Q: Which surface of the target does the binder cover?

A: The target is a MATH domain-containing protein from Araneidae spiders, possibly just one domain of it. The binder, a 76-residue minibinder, covers a face of strands and the N-terminal segment. Structures and outcomes are computed, not measured: every effect rests on a structure predictor's score for the interface.

Q: The target sequence is: MAYIDDQPLPVEIDGENCHEVEFNFTLLDYHDVETVGYTKEHKIKCRTLKTEWSVWLIFQKQDPDISCIINICRTDVKETTVTASFGLTIHNPVNLEFKEIATFPETEVERNWNFKQTVRPVVPAGNAVLLDGGNLSVKFCLKVAGCH

The starting binder, our first incumbent, is: DKNRIRTYFIDKKEIEDDGKKYTLYIFIKHYKDENGEDVYLLLLLLLDKENNVVDSKKFIIEPKYNEIVEEIIKER

A model of the two together, with the target as the first chain:
Amino acid sequence: MAYIDDQPLPVEIDGENCHEVEFNFTLLDYHDVETVGYTKEHKIKCRTLKTEWSVWLIFQKQDPDISCIINICRTDVKETTVTASFGLTIHNPVNLEFKEIATFPETEVERNWNFKQTVRPVVPAGNAVLLDGGNLSVKFCLKVAGCH
Amino acid sequence: DKNRIRTYFIDKKEIEDDGKKYTLYIFIKHYKDENGEDVYLLLLLLLDKENNVVDSKKFIIEPKYNEIVEEIIKER
Repeated sequence: MAYIDDQPLPVEIDGENCHEVEFNFTLLDYHDVETVGYTKEHKIKCRTLKTEWSVWLIFQKQDPDISCIINICRTDVKETTVTASFGLTIHNPVNLEFKEIATFPETEVERNWNFKQTVRPVVPAGNAVLLDGGNLSVKFCLKVAGCH
Repeated sequence: DKNRIRTYFIDKKEIEDDGKKYTLYIFIKHYKDENGEDVYLLLLLLLDKENNVVDSKKFIIEPKYNEIVEEIIKER
């Protein structure tokens, strides 16, 4: 039975003119996935504009592959447009192999903006080195600029 | 280990409403609170046929049901 093991707190870094938020989790028993969901809601720790974000990642068996449905939404009601980008990376923390499997380039994002994408396959054929003992470590990075 | 948050898939159901098809996903999320006590959340996620999130809800499961919740998770 596959399940997600998650860190309770994301890592947020206040850069020169942006905020970078990193969400890390591990999908255990990747090859046994039927359906597994990951969700986080996060409020950017900006002194001037605290945008709010909702992330859903749903990993599903779609034989012979495991796919991931990505849903990201800006959920705050503030009228100000920000610039945002994101990246989804899988990695093996033991051998340090990694692959960015989805990215969204920096664009202007208004309130109630949403994004969806399906990644299939999550681990490409021939890339078993990305798994640590059948476990998949996942990093989701959100970058928000134009907020201070 | 005590800071781990785990999310378990419970079920998915096909729902038809007004001729439109949706998929309801049911998850249970488990973590420990600041006192070390178990907390279980019921997570409901509703997707349309294009996989857009139509709605989502979360509910704290009352602790008196923890044993039943743990049995449900074990069976999955």

Substitutions always refer to the binder. What about Lys29 to Asn, Leu45 to Val, Asn51 to Asp and Lys58 to Asn?

A: On the target, Lys29 grazes Thr39, Leu45 rests against Trp56 and Ile58, Asn51 meets Ile69 and Asn71, and Lys58 salt-bridges Glu41. Predicted binding is weaker, with no reliable pose. Losing the salt bridge may contribute.

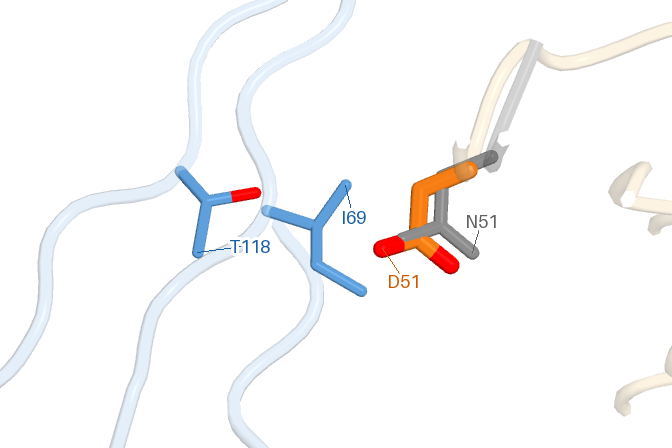
Asn51 to Asp near target Ile69 and Thr118, with the old side chain gray, the new orange and target residues blue. Only one of the repeated predictions is pictured each time, with dashes for its possible hydrogen bonds; the text goes by what most predictions agree on, which may be fewer bonds.

Q: Ile5 to Ser, Lys29 to Arg, Leu47 to Lys and Asn51 to Ile?

A: Ile5 pairs backbones with target Asp6 and touches Pro8, Leu47 skims target Ile58, and the others sit as before. This candidate is inferior by the score and has no dependable placement. Serine and lysine may sacrifice useful nonpolar surface.

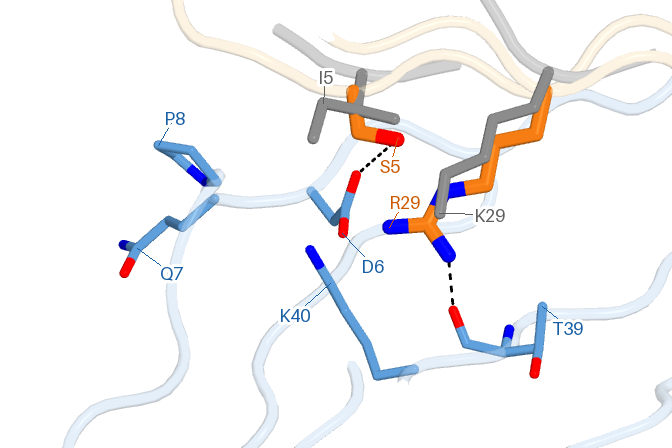
Ile5 to Ser and Lys29 to Arg near target Asp6, Pro8 and Thr39.

Q: Arg4 to Gln, Phe27 to Leu, Asn52 to Met and Arg76 to Lys?

A: In order, they salt-bridge target Asp5, cover Gly37 and Trp56, hydrogen-bond to Lys116 and brush Met1. Predicted binding is weaker and the pose uncertain. Losing a charge pair, ring or hydrogen bond could each matter.

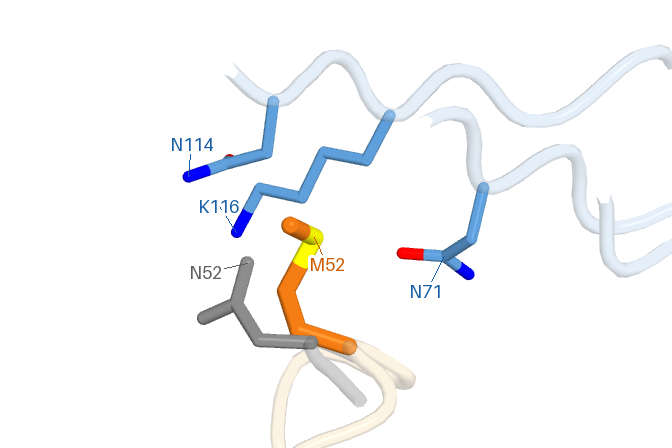
Asn52 to Met, overlaid on the earlier pose, near target Asn71 and Lys116.

Q: Thr7 to Val, Phe9 to Tyr, Glu50 to Ala and Arg76 to Asp?

A: Thr7 grazes target Ile4, Val36 and Gly37, Phe9 leans on target Thr35, Glu50 makes a backbone hydrogen bond to target Lys116, and Arg76 brushes target Met1. The result is inferior by the score, without a trustworthy pose to explain it.

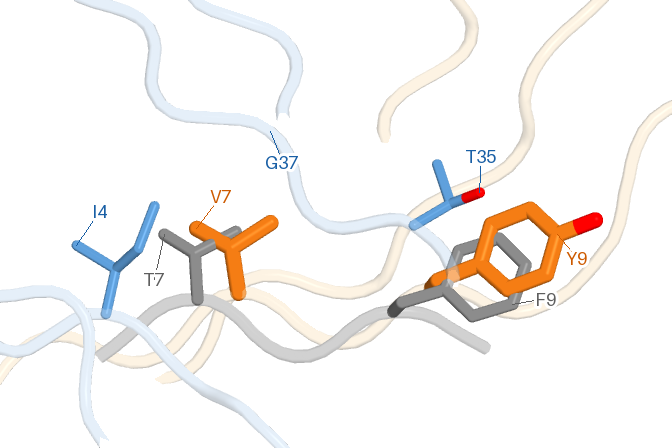
Thr7 to Val and Phe9 to Tyr near target Ile4, Thr35 and Gly37.

Q: Phe9 to Trp with Glu50 to Ile?

A: These again meet target Thr35 and Lys116. Predicted binding is weaker, and placement is doubtful. Tryptophan may be too bulky, or the lysine may favor an acidic neighbor.

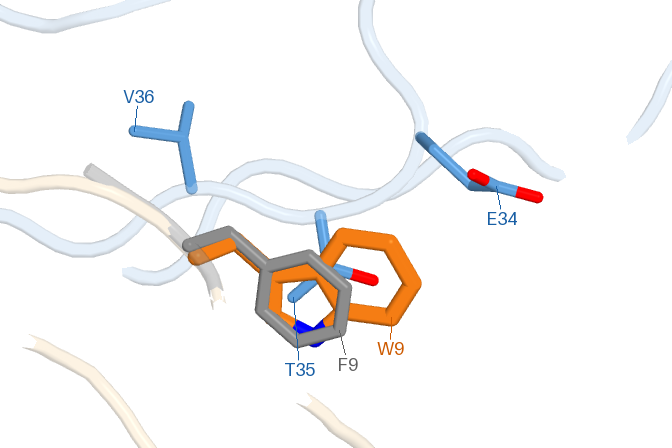
Phe9 to Trp near target Glu34, Thr35 and Val36.

Q: Asn3 to His with Phe27 to Leu?

A: Asn3 touches target Pro8, and Phe27 covers target Gly37 and Trp56. The pair is inferior by the score, with no settled pose. Leucine may cover the exposed glycine less well than a flat ring.

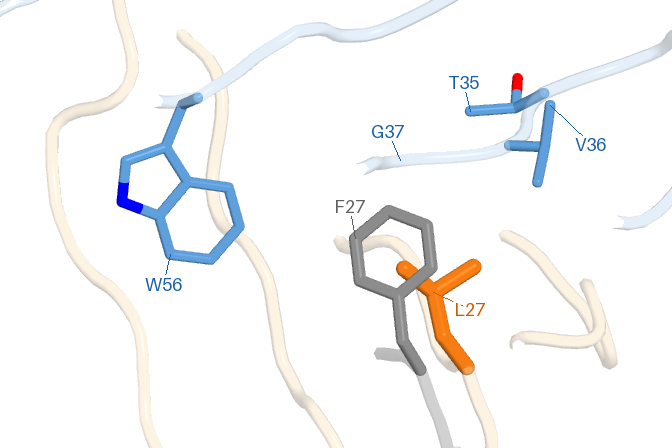
Phe27 to Leu near target Gly37 and Trp56.

Q: Lys2 to Ile, Arg6 to Phe, Glu50 to Asp and Val53 to Lys?

A: Lys2 has no lasting contact, while the others meet target Tyr3, Lys116 and Asn71, respectively. Predicted binding is much stronger, making this the incumbent. Phe6 lies against target Tyr3 and Asp5, Asp50 and Lys53 retain their partners, and Ile2 stays free. Binder Phe27 gains target Ile58 and binder Lys29 hydrogen-bonds to target Thr39's backbone, though binder Asn52 loses its hold on target Lys116. Aromatic packing plausibly helps, but no substitution is isolated.

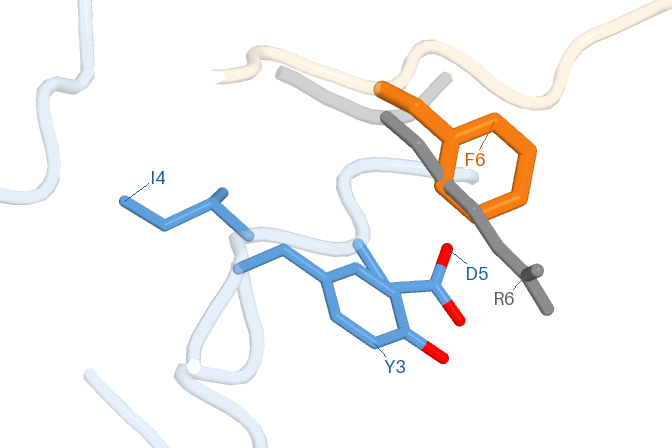
Arg6 to Phe near target Tyr3, Ile4 and Asp5.

Q: Ile5 to Met, Phe9 to Tyr, Lys29 to Tyr and Asn52 to Leu?

A: The first three engage target Asp6, Thr35 and Thr39, while Asn52 skims target Asn71 and Lys116. Predicted binding is much weaker, leaving no credible pose. Tyrosine may be unable to reproduce Lys29's hydrogen bond.

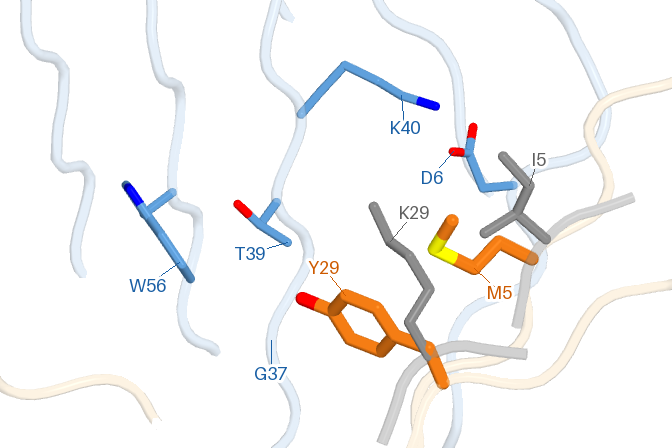
Ile5 to Met and Lys29 to Tyr near target Asp6 and Thr39.

Q: Ile5 to Gly, Leu47 to Val, Asn52 to Asp and Arg76 to Gln?

A: Ile5 pairs with target Asp6, Leu47 and Asn52 graze target Asn71, and Arg76 rests on target Met1. This is far inferior by the score, with placement unresolved. Flexible glycine could loosen the strand pairing.

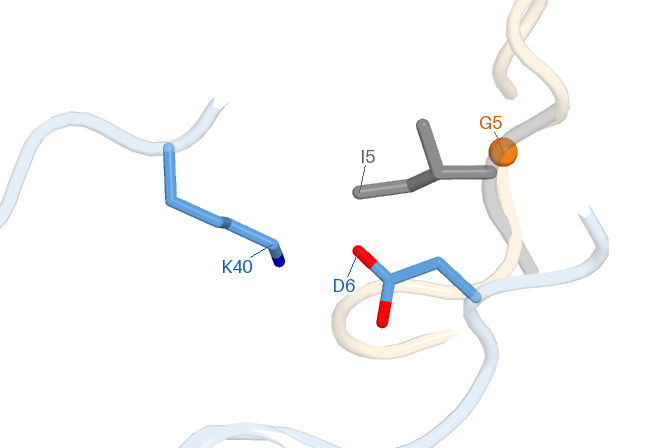
Ile5 to Gly, overlaid on the earlier pose, near target Asp6 and Lys40.

Q: Leu47 to Met with Ile73 to Tyr?

A: They lightly touch target Asn71 and Met1, respectively. Predicted binding is weaker. Both replacements make only glancing contacts. Binder Lys53 gains target Trp56 and a backbone hydrogen bond to Asn71, but binder Tyr25 loses packing against target Ile58 and Gln60, which may cost more.

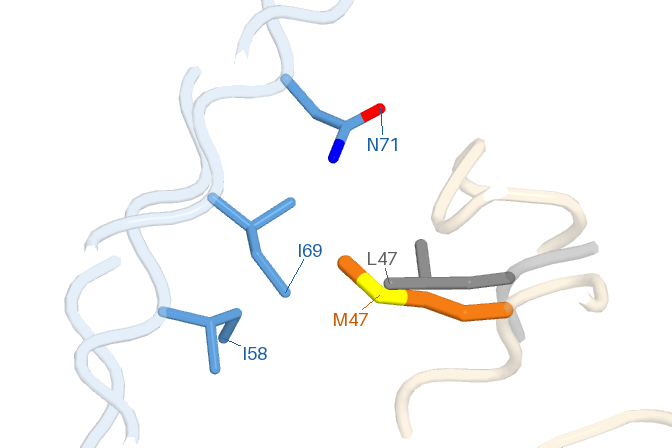
Leu47 to Met near target Ile58, Ile69 and Asn71.

Q: Asp1 to His, Arg4 to Gln, Phe27 to Trp and Arg76 to Asn?

A: Asp1 is free, and the others meet target Asp5, the Trp56 patch and Met1. By the score this candidate is far inferior, and its pose is unreliable. Glutamine cannot form Arg4's salt bridge, and tryptophan may crowd the patch.

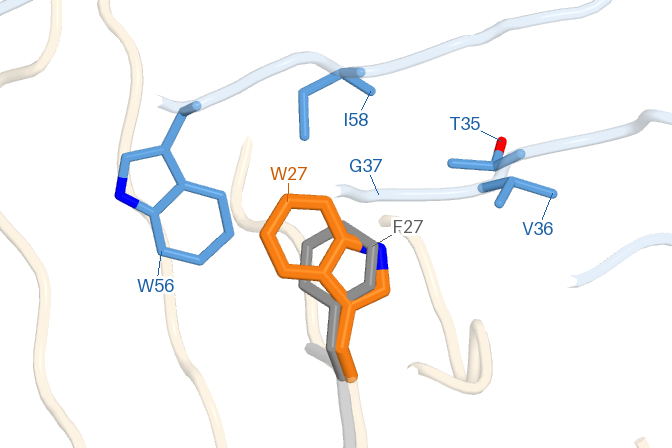
Phe27 to Trp, overlaid on the earlier pose, near target Gly37, Trp56 and Ile58.

Q: Ile5 to Tyr, Asp50 to Val, Lys58 to Tyr and Arg76 to Met?

A: Their target partners are Asp6, Lys116, Glu41 and Met1. Predicted binding is much weaker, with no firm placement. Removing charges that complement the target is one possible cause.

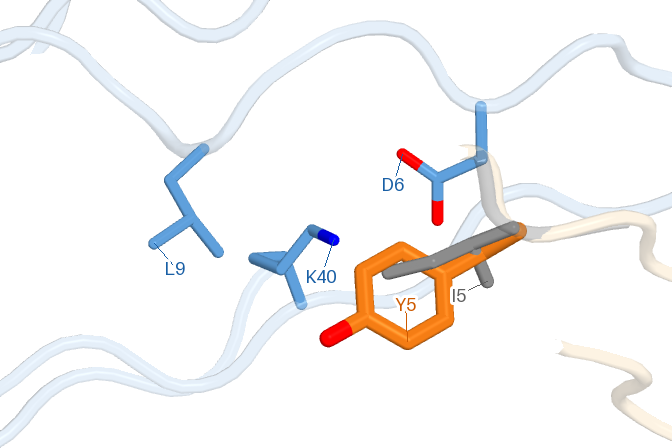
Ile5 to Tyr near target Asp6, Leu9 and Lys40.

Q: Asn3 to Gly, Leu43 to Pro, Leu45 to Gly and Ser56 to Asp?

A: Asn3 grazes target Asp6 and Gln7. The others press on target Trp56, with Leu45 also reaching Ile58. The candidate is superior by the score and becomes the incumbent. Pro43 retains target Trp56, Gly45 only skims it, Gly3 brushes target Pro8, and Asp56 is free. Binder Phe27 gains target Val36 and Thr39, and binder Lys29 adds a hydrogen bond to Thr39, while binder Lys58 loses its salt bridge. Smaller side chains may let the sheet settle closer.

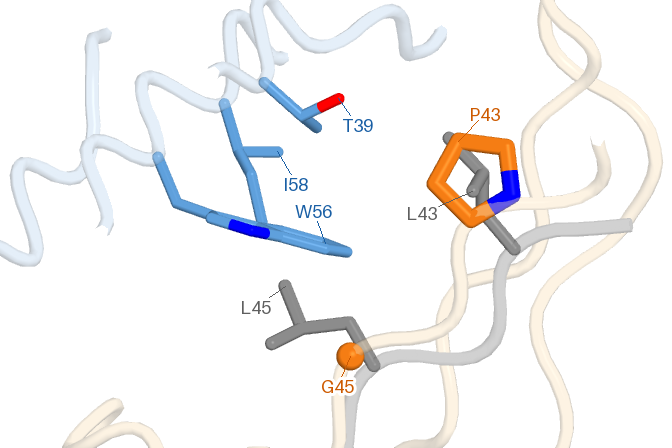
Leu43 to Pro and Leu45 to Gly near target Thr39, Trp56 and Ile58.

Q: Phe9 to Trp with Asn51 to Gln?

A: Phe9 leans on target Thr35, while Asn51 touches target Ile69 and makes a backbone hydrogen bond to Asn71. Predicted binding is much weaker and the pose doubtful. Either larger replacement could disturb the fit.

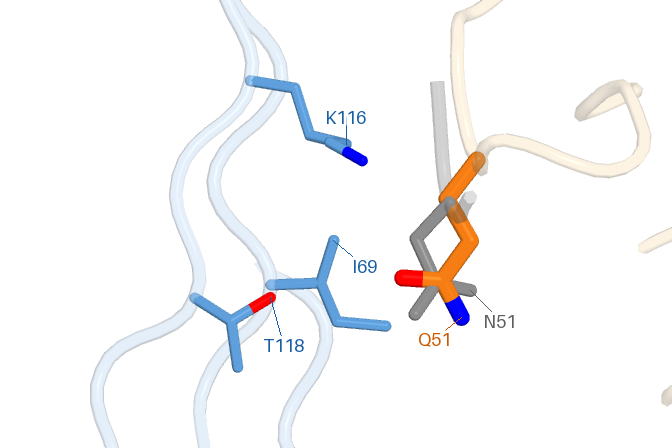
Asn51 to Gln near target Ile69, Lys116 and Thr118.

Q: Phe9 to Leu, Phe27 to Tyr, Lys29 to Val and Asn51 to Gln?

A: Phe9 and Asn51 sit as before, Phe27 spans target Val36, Gly37, Thr39 and Trp56, and Lys29 hydrogen-bonds to target Thr39. This is far inferior by the score, lacking a dependable pose. Valine's side chain cannot hydrogen-bond, which may contribute.

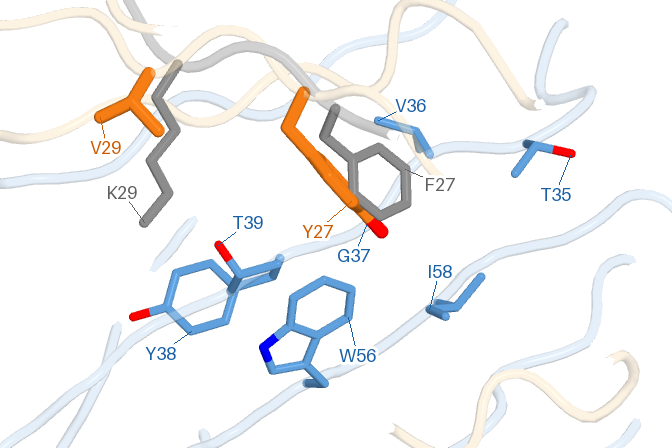
Phe27 to Tyr and Lys29 to Val, overlaid on the earlier pose, near target Gly37, Thr39 and Trp56.

Q: Pro43 to Leu with Lys53 to Pro?

A: Both touch target Trp56, and Lys53 also has a backbone hydrogen bond to Asn71. Predicted binding is much weaker, with placement uncertain. Proline lacks a backbone NH and may distort the loop.

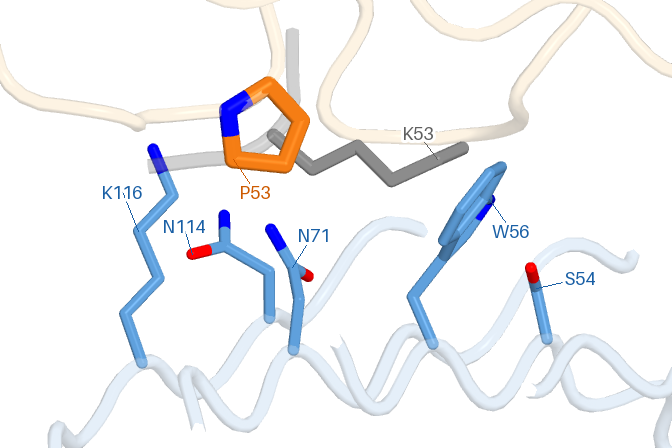
Lys53 to Pro near target Trp56, Asn71 and Lys116.

Q: Phe6 to Arg with Tyr25 to Asn?

A: Phe6 covers target Tyr3 and Asp5. Tyr25 meets target Thr35 and Ile58 and hydrogen-bonds to Gln60. The score rates this far inferior, and no reliable pose emerges. Either ring's loss could be responsible.

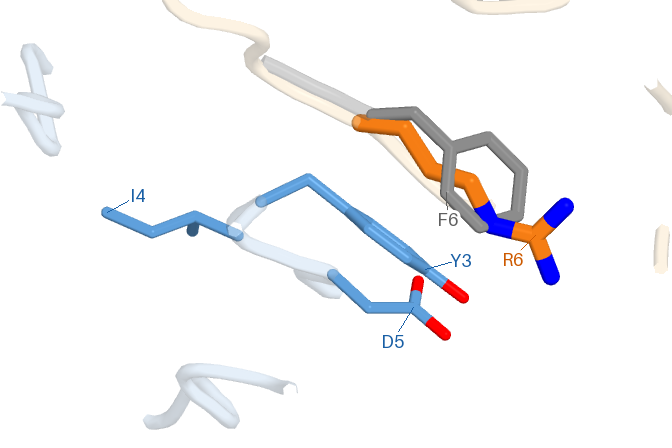
Phe6 to Arg near target Tyr3, Ile4 and Asp5.

Q: Asp55 to Ala with Arg76 to Lys?

A: Neither has a steady target contact. Predicted binding is stronger, so this becomes the incumbent. Ala55 stays free and Lys76 brushes target Met1. Binder Asp56 gains target Trp56 and binder Lys58 regains target Glu41, while binder Tyr25 and Phe27 shed some packing. The effect seems indirect.

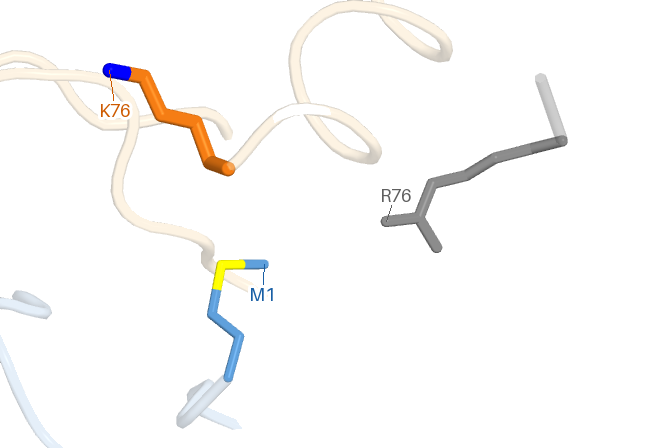
Arg76 to Lys near target Met1, with the old binder overlaid on the new pose.

Q: Ile5 to Met with Lys58 to Arg?

A: Ile5 pairs with target Asp6 and touches Pro8, and Lys58 salt-bridges target Glu41. Predicted binding is weaker. Met5 keeps the pairing but packs against Asp6 instead of Pro8, and Arg58 merely grazes Glu41. Conserving charge or hydrophobicity apparently need not conserve fit.

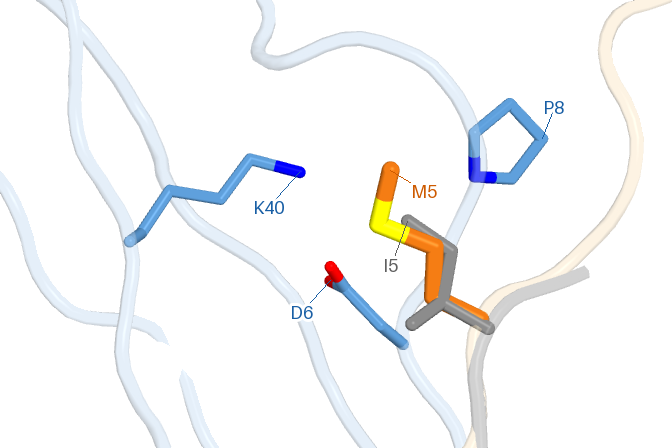
Ile5 to Met near target Asp6, Pro8 and Lys40.

Q: Which design is best overall?

A: The incumbent that added Ala55 and Lys76, far superior to the start by the score and confidently posed: DIGRIFTYFIDKKEIEDDGKKYTLYIFIKHYKDENGEDVYLLPLGLLDKDNNKVADKKFIIEPKYNEIVEEIIKEK

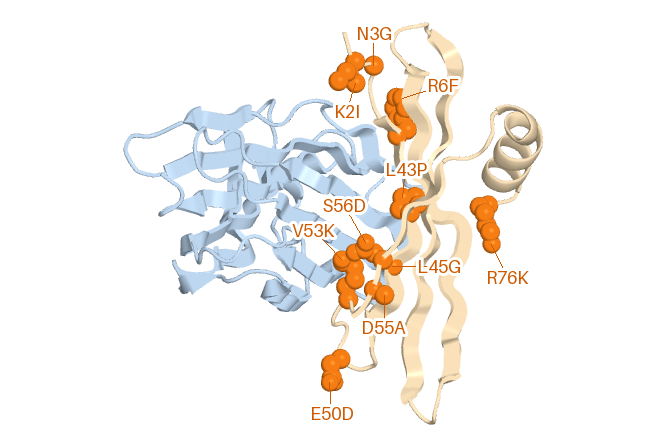
The final complex, with the target pale blue, the binder pale orange and substituted side chains as orange spheres.

Q: What does this target want from a binder?

A: The predictions favor a strand paired with the target's N-terminal segment through binder Ile5 and Thr7, with cationic Arg4 beside target Asp5 and aromatic Phe6 against target Tyr3. They favor binder rings at Phe9, Tyr25 and Phe27 over target Thr35, Gly37, Trp56 and Ile58, and compact residues at binder 43 and 45. Binder Lys29 and Lys58 supply polar partners for target Thr39 and Glu41, while the loop from Asp50 to Lys53 offers backbone hydrogen bonds to target Asn71 and Lys116.

They disfavor replacing binder Ile5, Phe9, Phe27, Lys29, Asn51 or Lys58, even conservatively. Since substitutions always come in groups, each preference remains an inference.